Q: The target is an AsnC family transcriptional regulator from Streptomycetaceae.

Target sequence: MDLDDIDLALLRALNADGRLSASELAAKANVSRGTVYSRLERLQRAGVIRSFTVDVDEHRLGLEVTALVLVSAGQFRWREMSSELAALPEVRFAGYLTGGFDIVLLVRVRDTDALRAFVFERLQSIQGVRSTQTLTVVEEVVDRPNIIPTE

Starting binder: DDDDDDDDDDDEDDKEIIMRILRRRLRRNPGNPKVRKLVQKFMKIVKNADDDDLFLLFRIYMQKIDEAAKQ

This is the structural model for those sequences.
Amino acid sequence: MDLDDIDLALLRALNADGRLSASELAAKANVSRGTVYSRLERLQRAGVIRSFTVDVDEHRLGLEVTALVLVSAGQFRWREMSSELAALPEVRFAGYLTGGFDIVLLVRVRDTDALRAFVFERLQSIQGVRSTQTLTVVEEVVDRPNIIPTE
Amino acid sequence: DDDDDDDDDDDEDDKEIIMRILRRRLRRNPGNPKVRKLVQKFMKIVKNADDDDLFLLFRIYMQKIDEAAKQ
Repeated sequence: MDLDDIDLALLRALNADGRLSASELAAKANVSRGTVYSRLERLQRAGVIRSFTVDVDEHRLGLEVTALVLVSAGQFRWREMSSELAALPEVRFAGYLTGGFDIVLLVRVRDTDALRAFVFERLQSIQGVRSTQTLTVVEEVVDRPNIIPTE
Repeated sequence: DDDDDDDDDDDEDDKEIIMRILRRRLRRNPGNPKVRKLVQKFMKIVKNADDDDLFLLFRIYMQKIDEAAKQ
């Protein structure tokens, strides 16, 4: 699916305020309400808009420790490893890496005891995980849900 | 060409816009009973809904319809 300037304008407006009405979106993107409805339908159907959700401050939920966990893995089955990582509720993001480590996890937990338990009781129990290196985040500078290209 | 040229009418009522989109979905998903049921349910909801609720309901139901279409 090829996105055009109207699609990007609608995405930017919704990213800034998901509560905007069809009329407000139409005004911001300089299009008709009919265009807003049809483009939104298309963006949702194509999976460009995955869902409408809430953005929360996880620190206020008591998740006060953020860490990057770098994983060195031995032999593993890609699908099984991905399924195991996706099942970990502490994991905000997980990805496979190029370079010296194989996997990065961004995790958020209540405290340092929870971080240790996650690494040694949950993560290292996964078949294929050889070793880990944990980098605790001292200060979060930015945490936005989406990046919408300018062009 | 499957462009949405029929969306140029700025005076079209939101209920009419939604109904047109839903009819198009039925045409594009023949023989999917889950999609048909959800579309027909939403059509009934749209007919009785307050105008202020239409856009929210649209976003909710189009997601449900899209999920059903993937099954």

A: All structures and outcomes here come from computer prediction, with nothing measured in an assay.

Q: The first trial is E12L/D14H/I17W. The binder's loop residue Glu12 makes a backbone hydrogen bond to target Arg33. In helix 1, Asp14 salt-bridges Arg33 and hydrogen-bonds to target Tyr37, while Ile17 rests on target Gly34 and Tyr37. Is this a predicted improvement?

A: No, a large step backward, with no reliable placement of the binder. Losing the salt bridge or crowding Gly34 with tryptophan could be responsible.

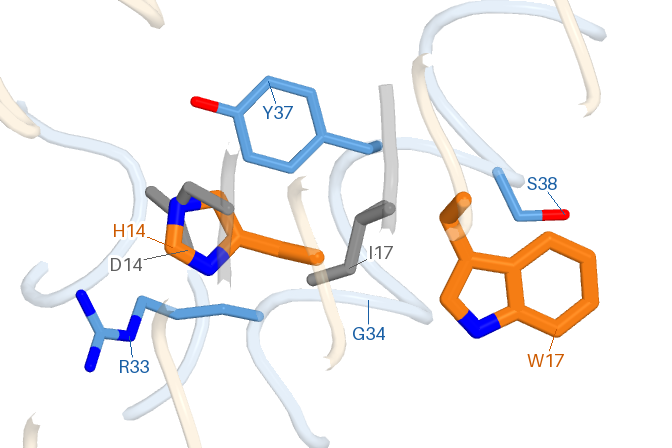
D14H and I17W near target Arg33, Gly34 and Tyr37, with old side chains gray, new ones orange and target residues blue. In every panel, a dashed line is a polar contact in that particular model; the description keeps to bonds found in a majority of the models.

Q: Binder loop residues Asp7 and Asp8 lack steady contacts, while Asp66 in helix 3 hydrogen-bonds to target Arg45's backbone. What happens with D7S/D8E/D66S?

A: Predicted binding improves, and all three carry forward. Ser7's backbone hydrogen-bonds to target Ser32 and Thr35, Ser66 bonds to target Gln44's backbone, and Glu8 stays free. Small serines may allow a closer approach, though neither is tested alone.

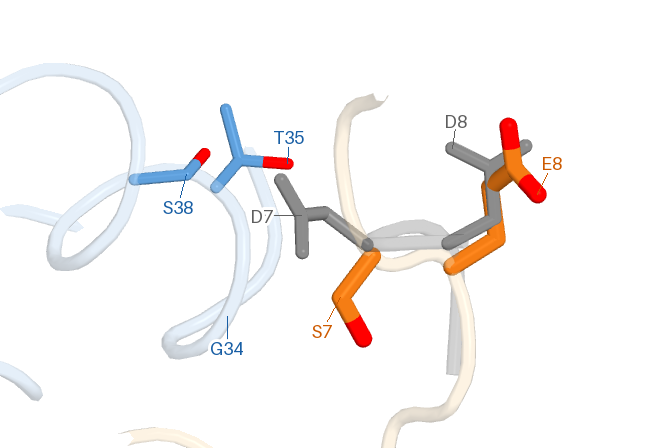
D7S and D8E near target Gly34, Thr35 and Ser38.

Q: Binder Ile18 touches target Tyr37. In helix 3, Phe55 covers target Ser21, Ala22, Leu25, Val36, Tyr37 and Leu40, and Gln63 touches target Ser51. Does I18M/F55Y/Q63M make the binder less sticky?

A: Yes, far less in the prediction. Met18 keeps Tyr37 and Met63 reaches target Phe52, but Tyr55 loses Leu25 and Val36. Its hydroxyl may suit this largely nonpolar patch poorly.

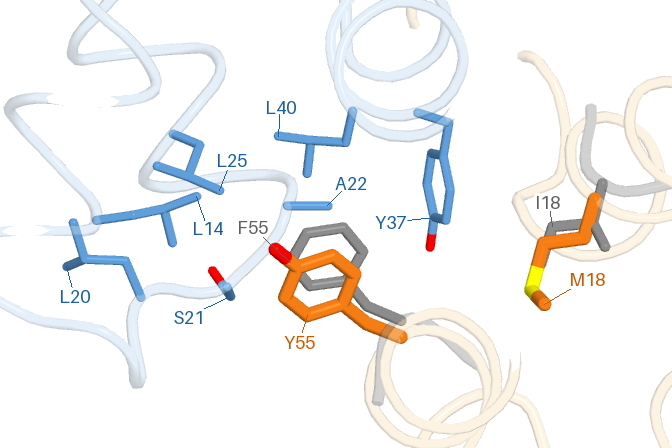
F55Y and I18M near target Ala22, Leu25, Tyr37 and Leu40.

Q: Binder loop residue Asp6 salt-bridges target Arg39. Is D6E predicted to beat the best design so far?

A: No, it is roughly equal and is not kept. Glutamate preserves the charge and salt bridge, so its extra length apparently matters little.

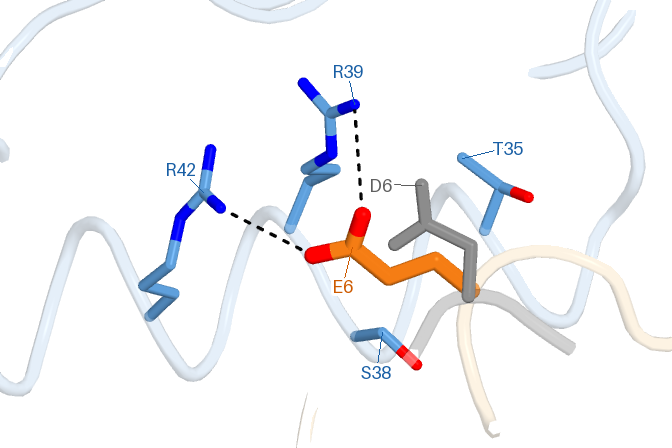
D6E near target Thr35, Ser38 and Arg39.

Q: Ile60, in binder helix 3, has no steady target contact. What does I60Y do?

A: Predicted binding improves, and Tyr60 stays. It makes no steady contact either, although neighboring Arg59 now leans on target Leu40. The benefit may be indirect; the contacts leave it largely unexplained.

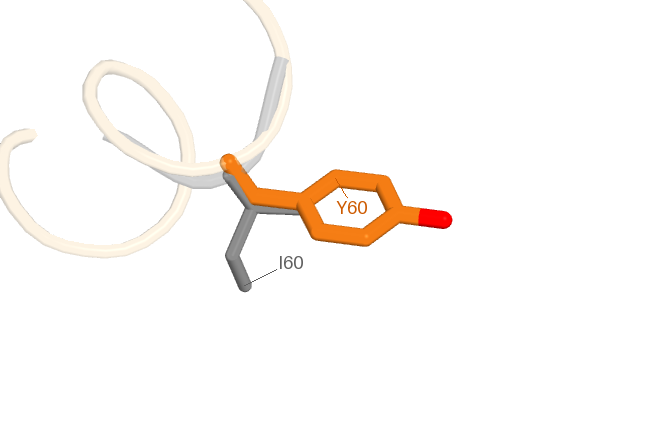
I60Y, with no target residue close enough to draw.

Q: Binder loop residue Asp9 also lacks a steady partner. Does D9L reduce stickiness?

A: No, the model finds it equally sticky, and Asp9 remains. Leucine only grazes target Gly34, probably burying too little surface to help.

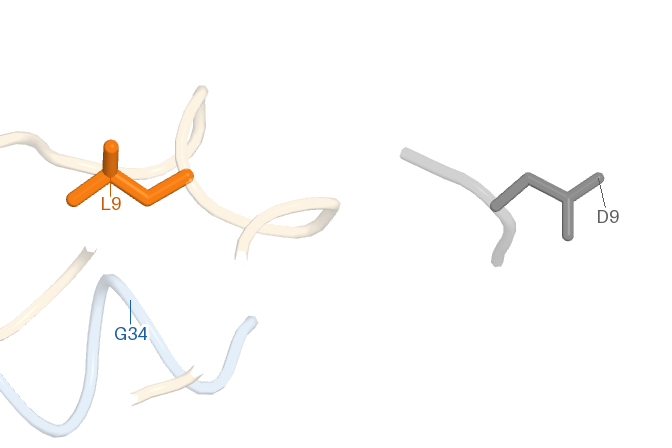
D9L near target Gly34, with the old binder laid onto the new pose.

Q: Arg25, in binder helix 1, salt-bridges target Glu41 but lies near target Arg45. Phe55 covers the patch around target Ala22, and Gln63 hydrogen-bonds to target Arg50's backbone. Is R25Q/F55L/Q63F a predicted improvement?

A: Yes, and it becomes the best design so far. Gln25 hydrogen-bonds to Glu41, which gains a salt bridge from binder Arg28. Leu55 keeps target Ser21, Ala22 and Tyr37, while Phe63 spreads across target Gln44 and Ile49 through Phe52. Reduced repulsion and broader packing could both contribute.

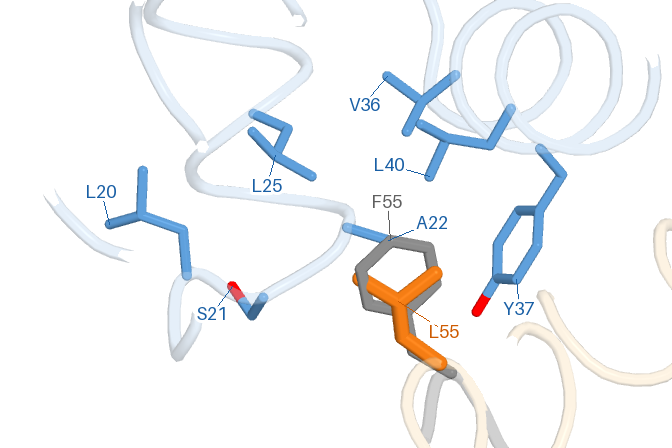
F55L near target Ser21, Ala22, Leu25 and Tyr37.

Q: Binder Gln25 now hydrogen-bonds to target Glu41. What happens on reversing that substitution alone, with Q25R?

A: Predicted binding deteriorates sharply. Arginine regains the salt bridge and bonds to target Gln44, but again sits near target Arg45, and binder Arg59 loses its bond to Gln44. Repulsion plausibly outweighs the salt bridge.

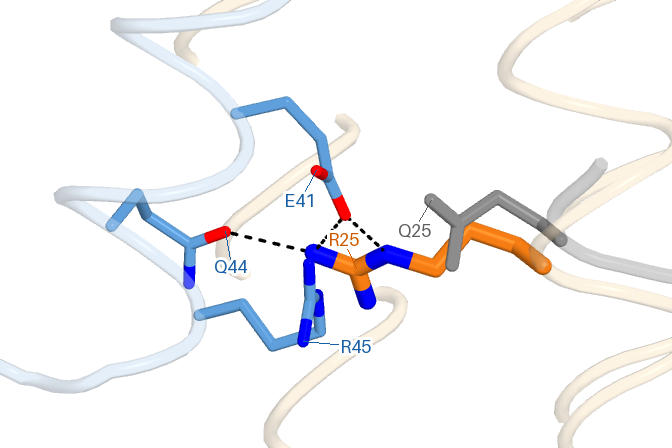
Q25R near target Glu41, Gln44 and Arg45.

Q: Binder Asp6 now touches target Thr35, Glu8 is free, and Ile17 lies against target Arg33, Gly34 and Tyr37. Is D6P/E8D/I17L less sticky?

A: Yes, as modelled. Pro6 shifts to target Gly34 and Ser38, Asp8 stays free, and Leu17 keeps the same partners, while binder Ile21 loses Ser38. Proline may constrain the loop unfavorably, but the cause is unclear.

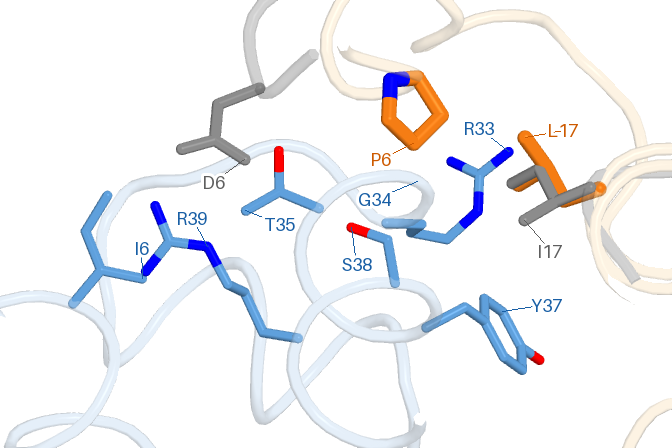
I17L and D6P near target Arg33, Gly34, Tyr37 and Ser38.

Q: Binder Asp14 holds target Arg33 by a salt bridge and Tyr37 by a hydrogen bond. Is D14Y predicted to be better?

A: No, much worse. Tyrosine touches both but makes neither bond, and binder Glu12 and Ile17 lose their hold on Arg33. A new salt bridge from binder Asp51 to Arg33 does not compensate, suggesting that Asp14 organizes this region.

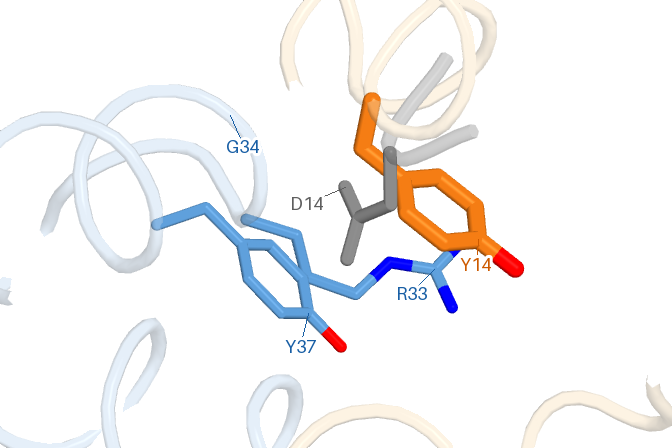
D14Y near target Arg33 and Tyr37, with the old binder laid onto the new pose.

Q: Lys44, in binder helix 2, has no steady target contact. What follows from K44A?

A: Predicted binding stays level, so Lys44 remains. Alanine makes no contact either, as fits a position outside the interface.

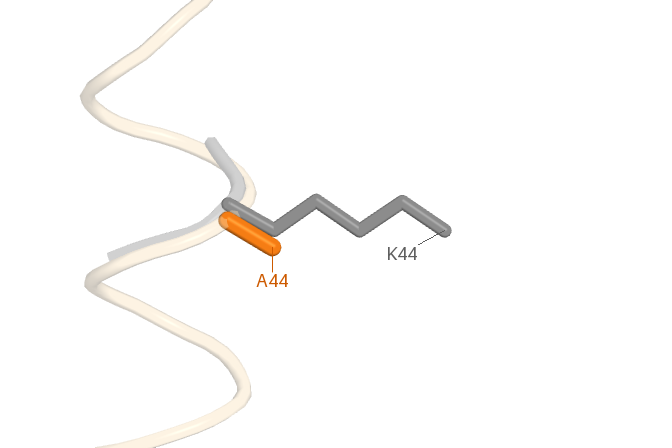
K44A, with no target residue close enough to draw.

Q: In the binder's loop, Glu8 is free and Asp13 brushes target Arg33; Leu55 sits on target Ser21, Ala22 and Tyr37. Does E8T/D13M/L55H lower stickiness?

A: Yes, greatly in the prediction. Thr8 and Met13 have no steady partners. His55 hydrogen-bonds to target Arg19's backbone but loses Ala22, so a polar ring may be a poor replacement for leucine.

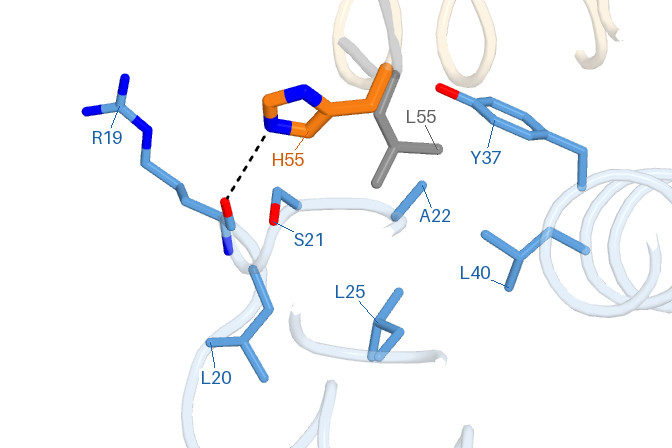
L55H near target Arg19, Ser21, Ala22 and Tyr37.

Q: Binder Asp6 touches target Thr35, Leu55 occupies the Ala22 patch, and Phe63 spans target Gln44 and Ile49 through Phe52. Is D6E/L55I/F63K a predicted improvement?

A: No, a step backward. Glu6 salt-bridges target Arg39 and Ile55 adds target Leu40, but Lys63 only hydrogen-bonds to Arg50's backbone. Losing the ring's broad packing is the likeliest cost.

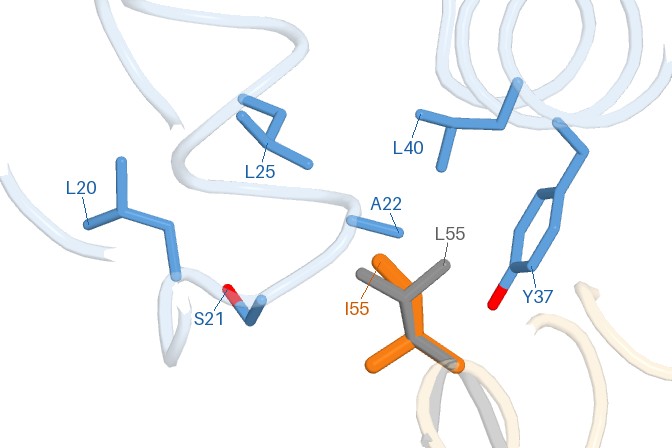
L55I near target Ser21, Ala22, Tyr37 and Leu40.

Q: Binder loop residue Asp10 touches target Ser32, and its backbone hydrogen-bonds to target Arg33. What happens with D10L?

A: Predicted binding stays level, and Asp10 is retained. Leucine loses both contacts, which suggests they contribute little.

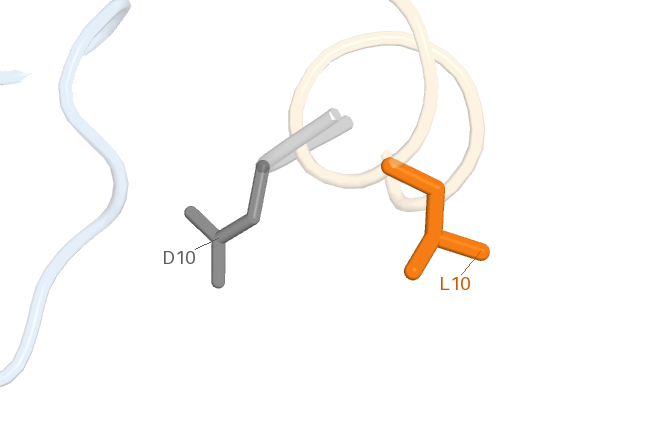
D10L, with the old binder laid onto the new pose and no target residue close enough to draw.

Q: Binder Asp6 touches target Thr35 and Asp13 skims Arg33. Arg59 hydrogen-bonds to target Gly18's backbone, bonds through its own backbone to Gln44, and contacts Phe52. Does D6Q/D13W/R59T leave the binder less sticky?

A: Yes, the predicted drop is large. Gln6 loses contact, Trp13 only skims Arg33, and Thr59 keeps just Phe52. Threonine is probably too short to reach Gly18, though weakened contacts at Arg33 may also matter.

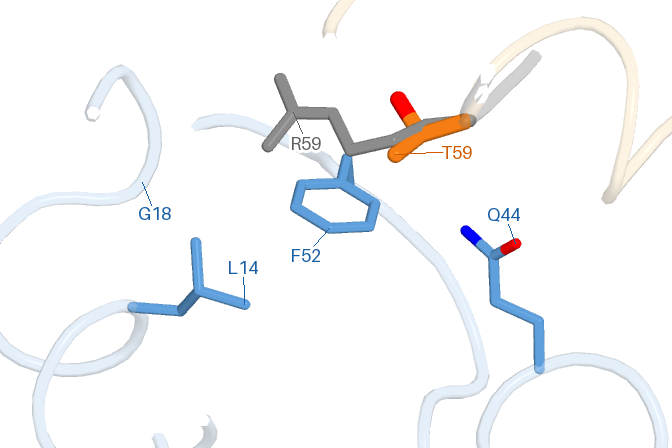
R59T near target Gly18, Gln44 and Phe52.

Q: In binder helix 3, Leu54 grazes target Tyr37, Arg59 bonds to target Gly18 and Gln44, and Phe63 covers the loop around target Arg50. Is L54F/R59M/F63Q predicted to do better?

A: No, worse. Phe54 still only grazes Tyr37. Met59 touches target Leu40, Gln44 and Phe52 without hydrogen bonds, while Gln63 touches Gln44 and bonds to Arg50's backbone. These apparently cannot replace arginine's bonds and phenylalanine's coverage.

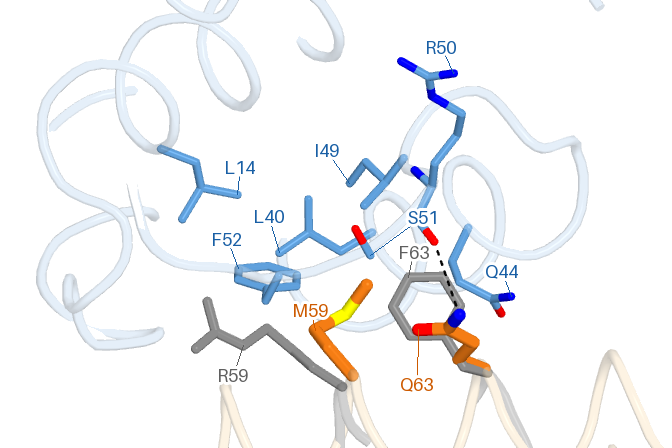
R59M and F63Q near target Leu40, Gln44, Arg50 and Phe52.

Q: Along the same helix, Leu55 contacts the target's Ala22 patch, Arg59 reaches target Gly18, and Met62 rests on target Glu41. What does L55V/R59Q/M62F do?

A: Predicted binding deteriorates severely, leaving no trustworthy pose. Shortening two interface side chains while enlarging a third may spoil the helix's fit.

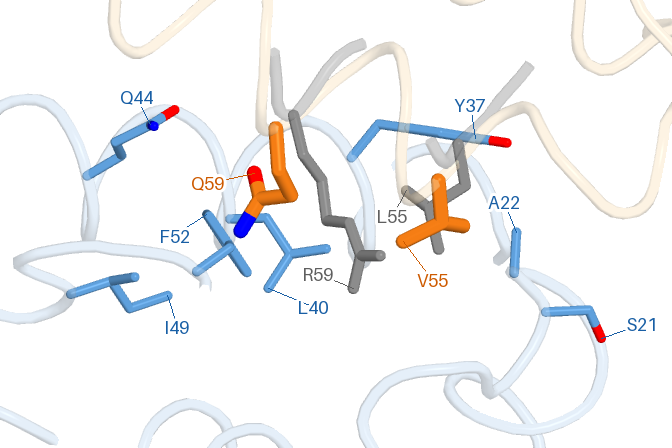
L55V and R59Q near target Ala22, Tyr37, Gln44 and Phe52.

Q: Binder Asp10 contacts target Ser32 and Arg33, Phe58 lies on target Tyr37 and Glu41, and Phe63 covers the Arg50 loop. Is D10N/F58Y/F63M less sticky?

A: Yes, much less by prediction. Asn10 makes only glancing contact, Tyr58 hydrogen-bonds to Tyr37's backbone but loses Glu41, and Met63 keeps only target Gln44. Since position 10 tolerated leucine, the two phenylalanine substitutions are the stronger suspects.

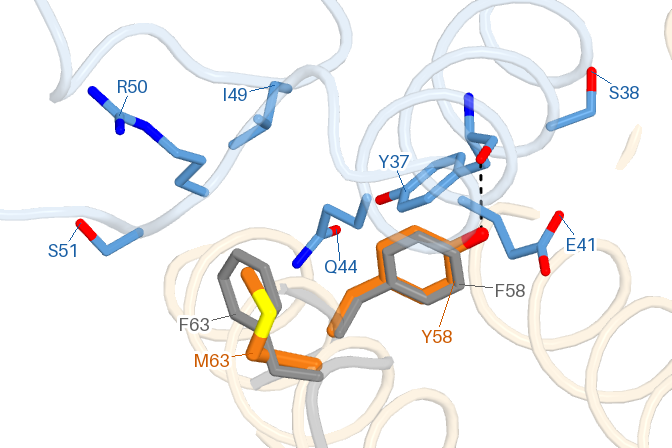
F63M and F58Y near target Tyr37, Glu41, Gln44 and Arg50.

Q: Which design is best overall?

A: The one carrying D7S/D8E/R25Q/F55L/I60Y/Q63F/D66S, with a confidently modelled interface and far better predicted binding than the start.

Final binder: DDDDDDSEDDDEDDKEIIMRILRRQLRRNPGNPKVRKLVQKFMKIVKNADDDDLLLLFRYYMFKISEAAKQ

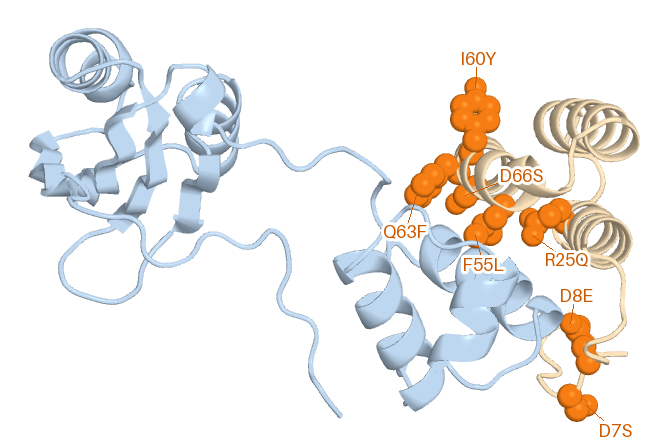
The final complex, with the target pale blue, the binder pale orange and side chains that differ from the start as orange spheres.

Q: What does this target want from a binder?

A: The predictions favor nonpolar packing around target Tyr37, supplied by binder Ile17, Ile18, Ile21 and Phe58, with acidic Asp14 holding target Arg33 and Tyr37. At binder position 25, they favor neutral glutamine, which bonds to target Glu41 without bringing positive charge near Arg45. Single substitutions support both Asp14 and Gln25, as well as Tyr60, which has no steady target contact.

With less certainty, since these changed only in groups, they favor leucine at binder position 55 against target Ala22, a long arginine at 59 reaching target Gly18, and phenylalanine at 63 across target Ile49 through Phe52.

They argue against a ring at 14, arginine at 25 and, more tentatively, polar rings at 55 or 58 and shorter side chains at 59. Adding leucine at loop position 9 or 10 brings no predicted gain.